The target was an unannotated protein from an Actinomycetes bacterium, possibly a single domain of it: MEACGLINNSDARVLKEAWVLSSSIRSNAMLYLNKRTDVLPLDRQQLEGIARLSGYPRGGASSLEQDYLAATRRGRAVFEKLFFD

The starting antibody Fv, numbered sequentially along each chain, was: VH: QVQLVQSGAEVKKPGSSVKVSCKASGGTFRKYPISWVRQAPGQGLEWMGGIFPLLDTINYAQKFQGRVTITADESTSTAYMELSSLRSEDTAVYYCARAKPMFSDENFDLYFAMDIWGQGTTVTVSS VL: QSALTQPASVSASPGQSITISCTGTSSDVIGYGYVSWYQQHPGKAPKLLIFDVKPASSGVSHRFSGSKSGNTASLTISGLQAEDEADYYCSSDLGALKTVFGTGTKVTVL

The two are predicted to dock like this:
């Protein structure tokens, strides 16, 4: 699979991990806020609630945010490599 | 450009299985998910499941869990959907569709819409 | 149950504009991140019109536009023409490759 498009196992894994994480956090954000949302909230209390729904320990809002941003940054880089040329 | 060509119509008896093929041409097969959608006569579209070969991911609609199996053969650029334990209610046109990933400048979210559809395969289940 | 709700039918005269709504139930709140719209003429496969709020391709008429607000997505067809008579479906990505379709709307051009 990777040999055909300059795609290696690491790139596919990075993209999958970003996809799974972003989908999960987004679903939990919608569940916690009881409304549709397209973005991770900046409000500290909302973020903490989402982190708890997402399996983070108490006080895990900063960890969730860091994990989300890091995973989506890496995932976007791979996505652009695979789908922009 | 990219085309999805499905296998021909089938007539099946209740209790049997059907396996529909979906061959992609003119593009990179593994980079895109293939979804399966059915439509009973006079009814709406119903998503059955999908496969994303690049990410080794398969998922099914809850309604079909246990009866549907979706596979892909990258060497022939062909996806398959097999539905078992057929009932008369399974009479429908079965479509495969390629899912196009979303591009968002503000957030990276990997969402899909079905931008290329096969011609459909009519499956009739009757005794 | 997990389907997105659309009006069963909408009709208007040529040249008018129509709007088709697509609303999730409270149990499907997660289904509204990105909504797509499909057009299906009788006997044909569906065709993707709108990906989120943008035309899916340059071949899609500018008369089709999407919008969203709250738990509702909308497809607007302006300048209605005879060839717009078709069935229209919304869909939402539920994550993890899962998709749900709306109940469908038959558009009739009077």
């Amino acid at each position: 699979m990777e040999a055909c498009g300059l795609i290696n196992n690491s790139d596919a894994r990075v993209l999958k991990e970003a996809w799974v994480l972003s989908s999960s956090i987004r679903s939990n954000a919608m569940l916690y806020l009881n409304k549709r949302t397209d973005v991770l909230p900046l409000d500290r209390q909302q973020l903490e609630g989402i982190a708890r729904l997402s399996g983070y320990p108490r006080g895990g809002a900063s960890s969730l945010e860091q994990d989300y941003l890091a995973a989506t940054r890496r995932g976007r880089a791979v996505f652009e490599k695979l789908f922009f040329d | 450009q990219v085309q999805l060509v499905q296998s021909g119509a089938e007539v099946k008896k209740p209790g049997s299985s059907v396996k529909v093929s979906c061959k992609a041409s003119g593009g990179t097969f593994r980079k895109y998910p293939i979804s399966w959608v059915r439509q009973a006569p006079g009814q709406g579209l119903e998503w059955m499941g999908g496969i994303f070969p690049l990410l080794d991911t398969i998922n099914y609609a809850q309604k079909f869990q246990g009866r549907v199996t979706i596979t892909a053969d990258e060497s022939t650029s062909t996806a398959y959907m097999e539905l078992s334990s057929l009932r008369s209610e399974d009479t429908a046109v079965y479509y495969c569709a390629r899912a196009k990933p979303m591009f968002s400048d503000e957030n990276f979210d990997l969402y899909f819409a079905m931008d290329i559809w096969g011609q459909g395969t009519t499956v009739t289940v009757s005794s | 149950q997990s389907a997105l709700t659309q009006p069963a039918s909408v009709s208007a005269s040529p040249g008018q504009s129509i709007t088709i709504s697509c609303t999730g139930t409270s149990s499907d709140v997660i289904g509204y991140g990105y909504v797509s719209w499909y057009q299906q003429h009788p006997g044909k496969a569906p065709k993707l019109l709108i990906f989120d709020v943008k035309p899916a391709s340059s071949g899609v008429s500018h008369r089709f536009s999407g919008s969203k607000s709250g738990n509702t997505a909308s497809l607007t067809i302006s300048g209605l023409q005879a060839e717009d008579e078709a069935d229209y479906y919304c869909s939402s990505d539920l994550g993890a490759l899962k998709t749900v379709f709306g109940t469908g709307t038959k558009v009739t051009v009077l």

All structures and binding outcomes here were predicted by computer, and none was measured.

The first variant combined VH R30K, D105L and Y111V with VL Y32W. VH D105 had formed a salt bridge with target R76, VH R30 had grazed target M1 and I7, VL Y32 had grazed target R26 and R36, and VH Y111 had no lasting contact. The variant ranked level with its parent, the best design so far, and was set aside. VL W32 lay against target R36 and hydrogen-bonded to it through the backbone, while VH V111 brushed R26 and VH K30 and L105 made no stable contact. The salt bridge may have been dispensable, or gains elsewhere may have offset its loss.

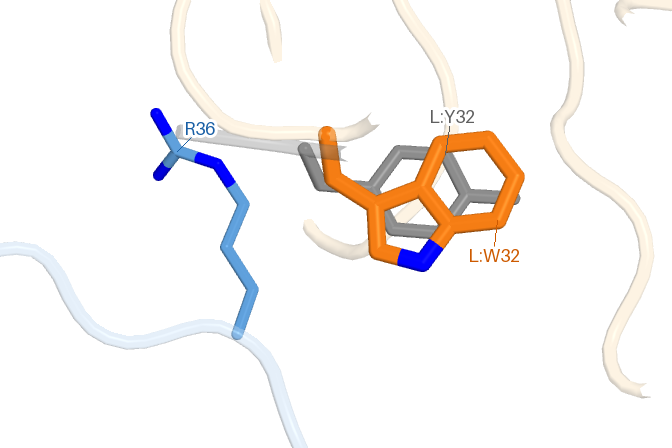
VL Y32W beside target R36, with the old side chain in gray, the new one in orange and the target in blue. Here and below, any dashes link polar atoms that lie close in one sampled model; the description keeps to bonds found in a majority of the models.

VH L54S, S104G and Y111N were then tried with VL G95I. In CDR-H2, VH L54 had rested on target I7, and in CDR-H3 the backbone of VH S104 had bonded to target R76; the other positions had no regular partner. This variant was predicted to bind far worse, and no reliable pose emerged. Serine may have removed useful hydrophobic surface and glycine loosened the loop, but neither swap was isolated.

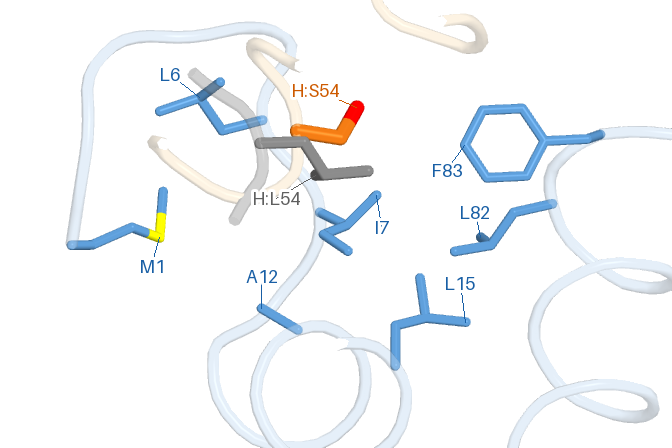
VH L54S among target residues including I7, A12, L15, L82 and F83.

A single swap, VH F52Q, replaced a CDR-H2 ring that lay against target W19. It was predicted to be very harmful. The complex could no longer be placed with confidence, which suggested that a flexible, polar amide was a poor substitute for an aromatic ring against tryptophan.

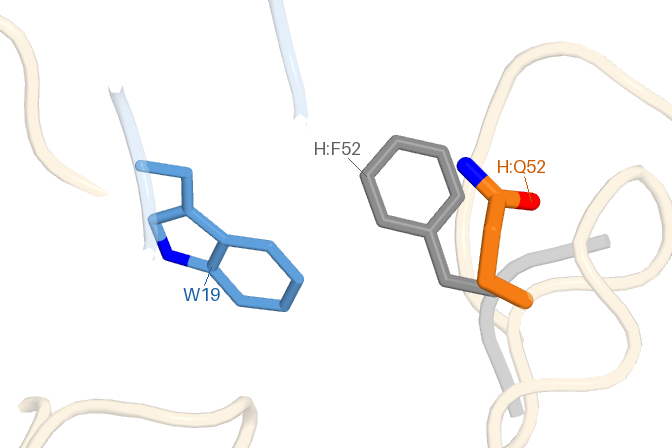
VH F52Q, drawn on the parent's pose, with target W19.

Next came VH L54W and F103I, at positions that had packed against target I7 and F79, respectively. The pair ranked higher and became the parent. In a shifted pose, VH W54 spread over target I7, D11, A12, L15, L82 and F83 and hydrogen-bonded to the backbone of N8. VH I103 kept target F79 and added R76, while VH F108 gained target A18 and W19. The indole plausibly filled a largely hydrophobic patch that leucine had covered only partly, although the credit belonged to the pair.

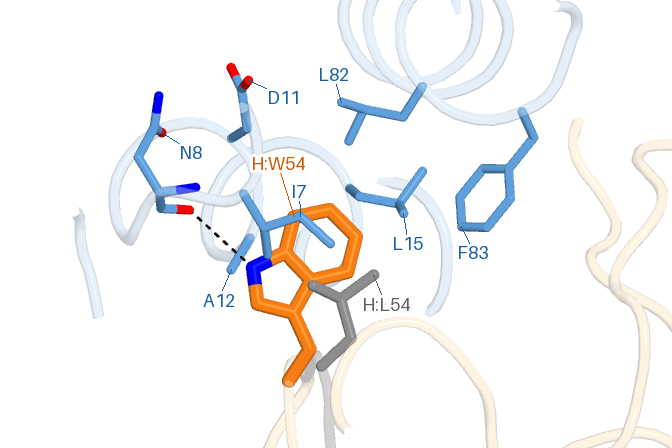
VH L54W with target I7, N8, D11, A12, L15, L82 and F83.

VH D105L, F108Y, D109E and F112L all fell within CDR-H3. VH F108 had nestled among target L15, A18, W19, T72, G75 and R76, with a backbone bond to S22. VH D109 had formed a salt bridge with target R26, VH F112 had leaned on W19, and VH D105 by now only skimmed R76. The variant ranked far lower and yielded no dependable pose. An added hydroxyl in the enclosed site of VH F108, or the loss of another ring beside target W19, could have been responsible.

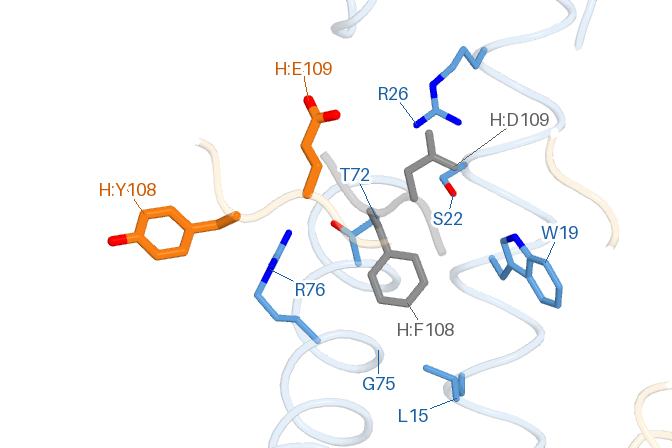
VH F108Y and D109E on the parent's pose, with target L15, W19, S22, R26, T72, G75 and R76.

Aspartates entered through VH F52D and S104D, where phenylalanine had met target W19 and the serine backbone had bonded to R76. Predicted binding was much worse, again without a trustworthy pose. The result matched that of VH F52Q, supporting a need for nonpolar surface at this position and leaving the effect of S104D unknown.

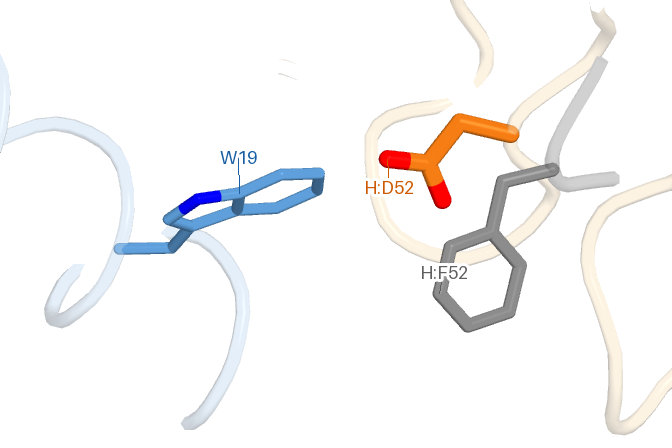
VH F52D, placed on the parent's pose, beside target W19.

VL L94A shortened a CDR-L3 residue that had no persistent contact with the target. The swap was predicted to be harmless but brought no gain, so the parent stayed. The alanine only brushed target R36, as suited a peripheral position.

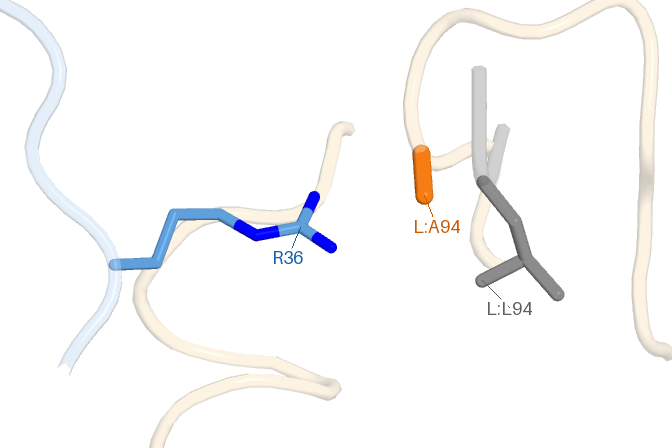
VL L94A near target R36.

The following variant joined VH T28P, P101I and N107G to VL A96Y. VH P101 had sat on target F79 and F83, and VH N107 had hydrogen-bonded to the backbone of target D38 and, through its own backbone, to R76. VL A96 had scarcely reached target W19, and VH T28 had no steady partner. The variant was predicted to bind better, and all its swaps were carried forward. VL Y96 now covered target W19, V20 and S23. VH I101 preserved the contacts of the proline, VH G107 retained only the R76 bond, and VH P28 remained off the interface. The broader reach of tyrosine along the target helix was a plausible source of the gain, though it was not tested alone.

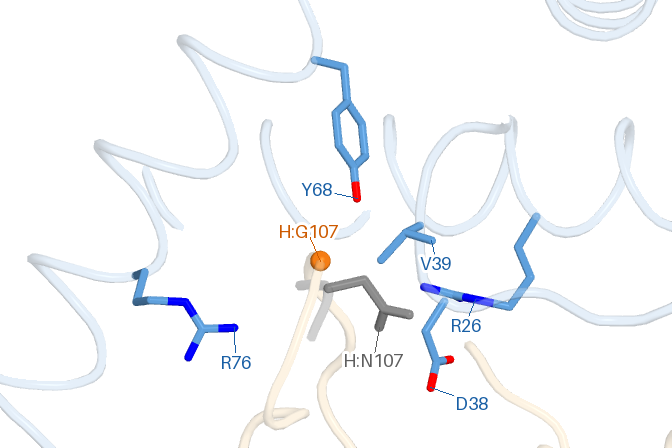
VH N107G with target R26, D38, V39, Y68 and R76.

VH S104P altered a residue whose link to target R76 ran through its backbone. The swap was predicted to be helpful and passed into the parent. That hydrogen bond survived, as proline can still accept one at its carbonyl. Elsewhere, VH D109 gained a hydrogen bond to target W19, and VL L97 settled against the same ring. Proline probably stiffened CDR-H3 in a suitable shape, which neither glycine nor aspartate would have done.

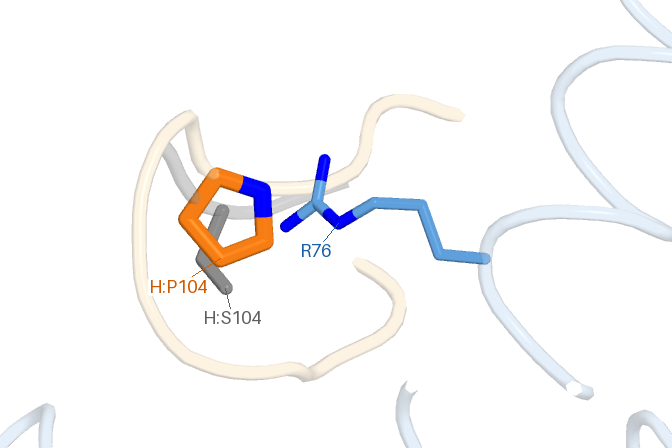
VH S104P beside target R76.

VH I103F and L110F put rings in place of side chains that had packed on target R76 and F79, and on L15 and W19, respectively. The variant ranked far below the parent, with no credible pose. Because the starting design had accommodated VH F103, crowding at VH 110 was the likelier cause, although the surrounding loop had since changed.

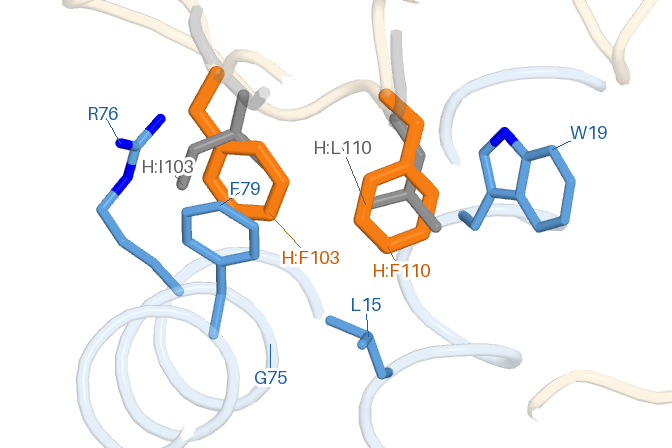
VH L110F and I103F with target L15, W19, G75, R76 and F79.

Further aromatic swaps followed in VH I103Y and VL D28F, L94Y and L97F. VH I103 had contacted target R76 and F79, VL L97 had contacted W19, and VL D28 and L94 had lightly touched R36. Together they were predicted to be strongly harmful. VH Y103 added target G75 and a backbone bond to R76, VL F28 lay on R36, VL F97 kept W19, and VL Y94 grazed R26. However, VH G107 traded its bond to target R76 for one to Y68, VH F108 moved from A18 toward I25 and R26, and VH K31 lost its bond to the G5 backbone. The extra bulk may have displaced CDR-H3 from a better fit.

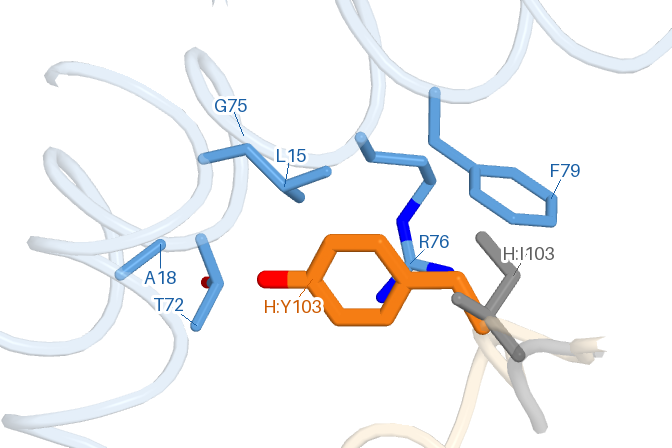
VH I103Y with target L15, A18, T72, G75, R76 and F79.

VH L110D was paired with VL Y96T. The leucine had rested on target L15 and W19, and the tyrosine on W19, V20 and S23. This variant was predicted to bind much worse and gave no convincing pose. Both swaps stripped cover from target W19, and burying a carboxylate against nonpolar residues would probably have added to the cost.

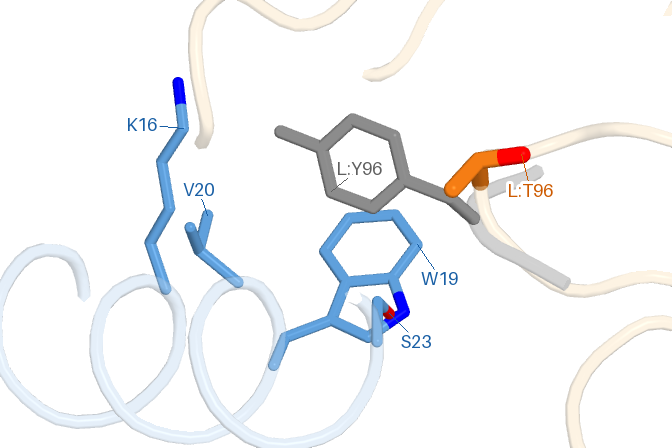
VL Y96T, laid onto the parent's pose, with target K16, W19, V20 and S23.

VH L110I changed only the branching of the side chain facing target L15 and W19. Its rank was essentially unchanged, and the parent was retained. Isoleucine kept both contacts. Taken with the phenylalanine and aspartate variants, this suggested a site suited to a medium-sized aliphatic residue.

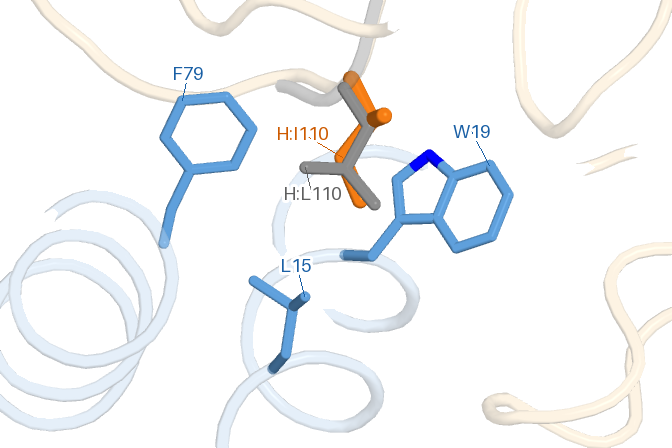
VH L110I with target L15, W19 and F79.

Another variant carried VH L55D and D109Q with VL D28I and L94E. VH L55 had packed against target A12, L15, K16 and W19, with a backbone bond to K16. VH D109 had held a salt bridge to target R26 and a hydrogen bond to W19, while both VL residues had only skimmed R36. The variant ranked much lower. VH D55 formed a salt bridge with target K16 but gave up the packing, and VH Q109 bonded to W19 and S23 but lost the charge pairing with R26. VL I28 left the interface and VL E94 stayed marginal. VH K31 and W54 also lost their bonds to the target backbone. The new polar contacts apparently could not repay these losses.

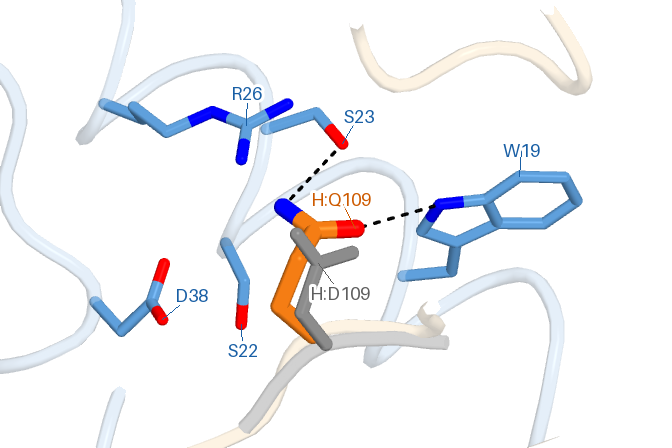
VH D109Q with target W19, S22, S23, R26 and D38.

VH D109E lengthened the acidic side chain that engaged target R26 and W19. It was predicted to be neutral and was not adopted. Glutamate preserved both the salt bridge and the hydrogen bond, suggesting that charge mattered more than length here, and that the other swaps had more likely sunk the earlier variant containing D109E.

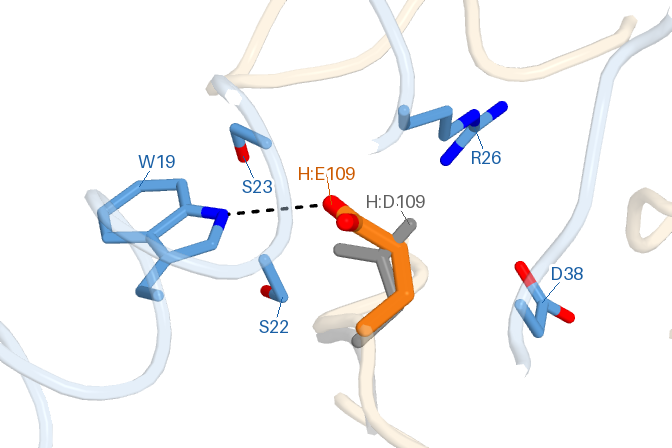
VH D109E with target W19, S22, S23, R26 and D38.

The best design overall carried VH T28P, L54W, P101I, F103I, S104P and N107G with VL A96Y. It ranked far higher than the start and had a confidently predicted interface: VH: QVQLVQSGAEVKKPGSSVKVSCKASGGPFRKYPISWVRQAPGQGLEWMGGIFPWLDTINYAQKFQGRVTITADESTSTAYMELSSLRSEDTAVYYCARAKIMIPDEGFDLYFAMDIWGQGTTVTVSS VL: QSALTQPASVSASPGQSITISCTGTSSDVIGYGYVSWYQQHPGKAPKLLIFDVKPASSGVSHRFSGSKSGNTASLTISGLQAEDEADYYCSSDLGYLKTVFGTGTKVTVL

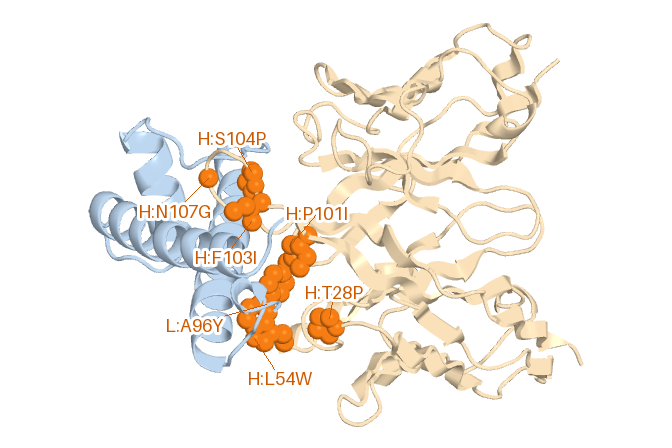
The final complex, with the target in pale blue, the binder in pale orange and side chains that differ from the start as orange spheres.

The predictions favored a mainly hydrophobic interface centered on target W19, enclosed by aromatic VH F52, F108 and F112 and VL Y96, and by aliphatic VH L55, VH L110 and VL L97. They also favored a large indole at VH 54 on the patch around target I7, L15, L82 and F83, and isoleucines at VH 101 and 103 against target F79. Proline at VH 104 had the clearest individual support, with its backbone and that of VH G107 holding target R76. Either acidic residue served at VH 109, opposite target R26.

The predictions argued against a polar residue at VH 52. Less certainly, because the swaps came in groups, they disfavored charge at VH 55 or 110, smaller side chains beside target W19, loss of the acid at VH 109, and extra aromatic bulk in CDR-H3.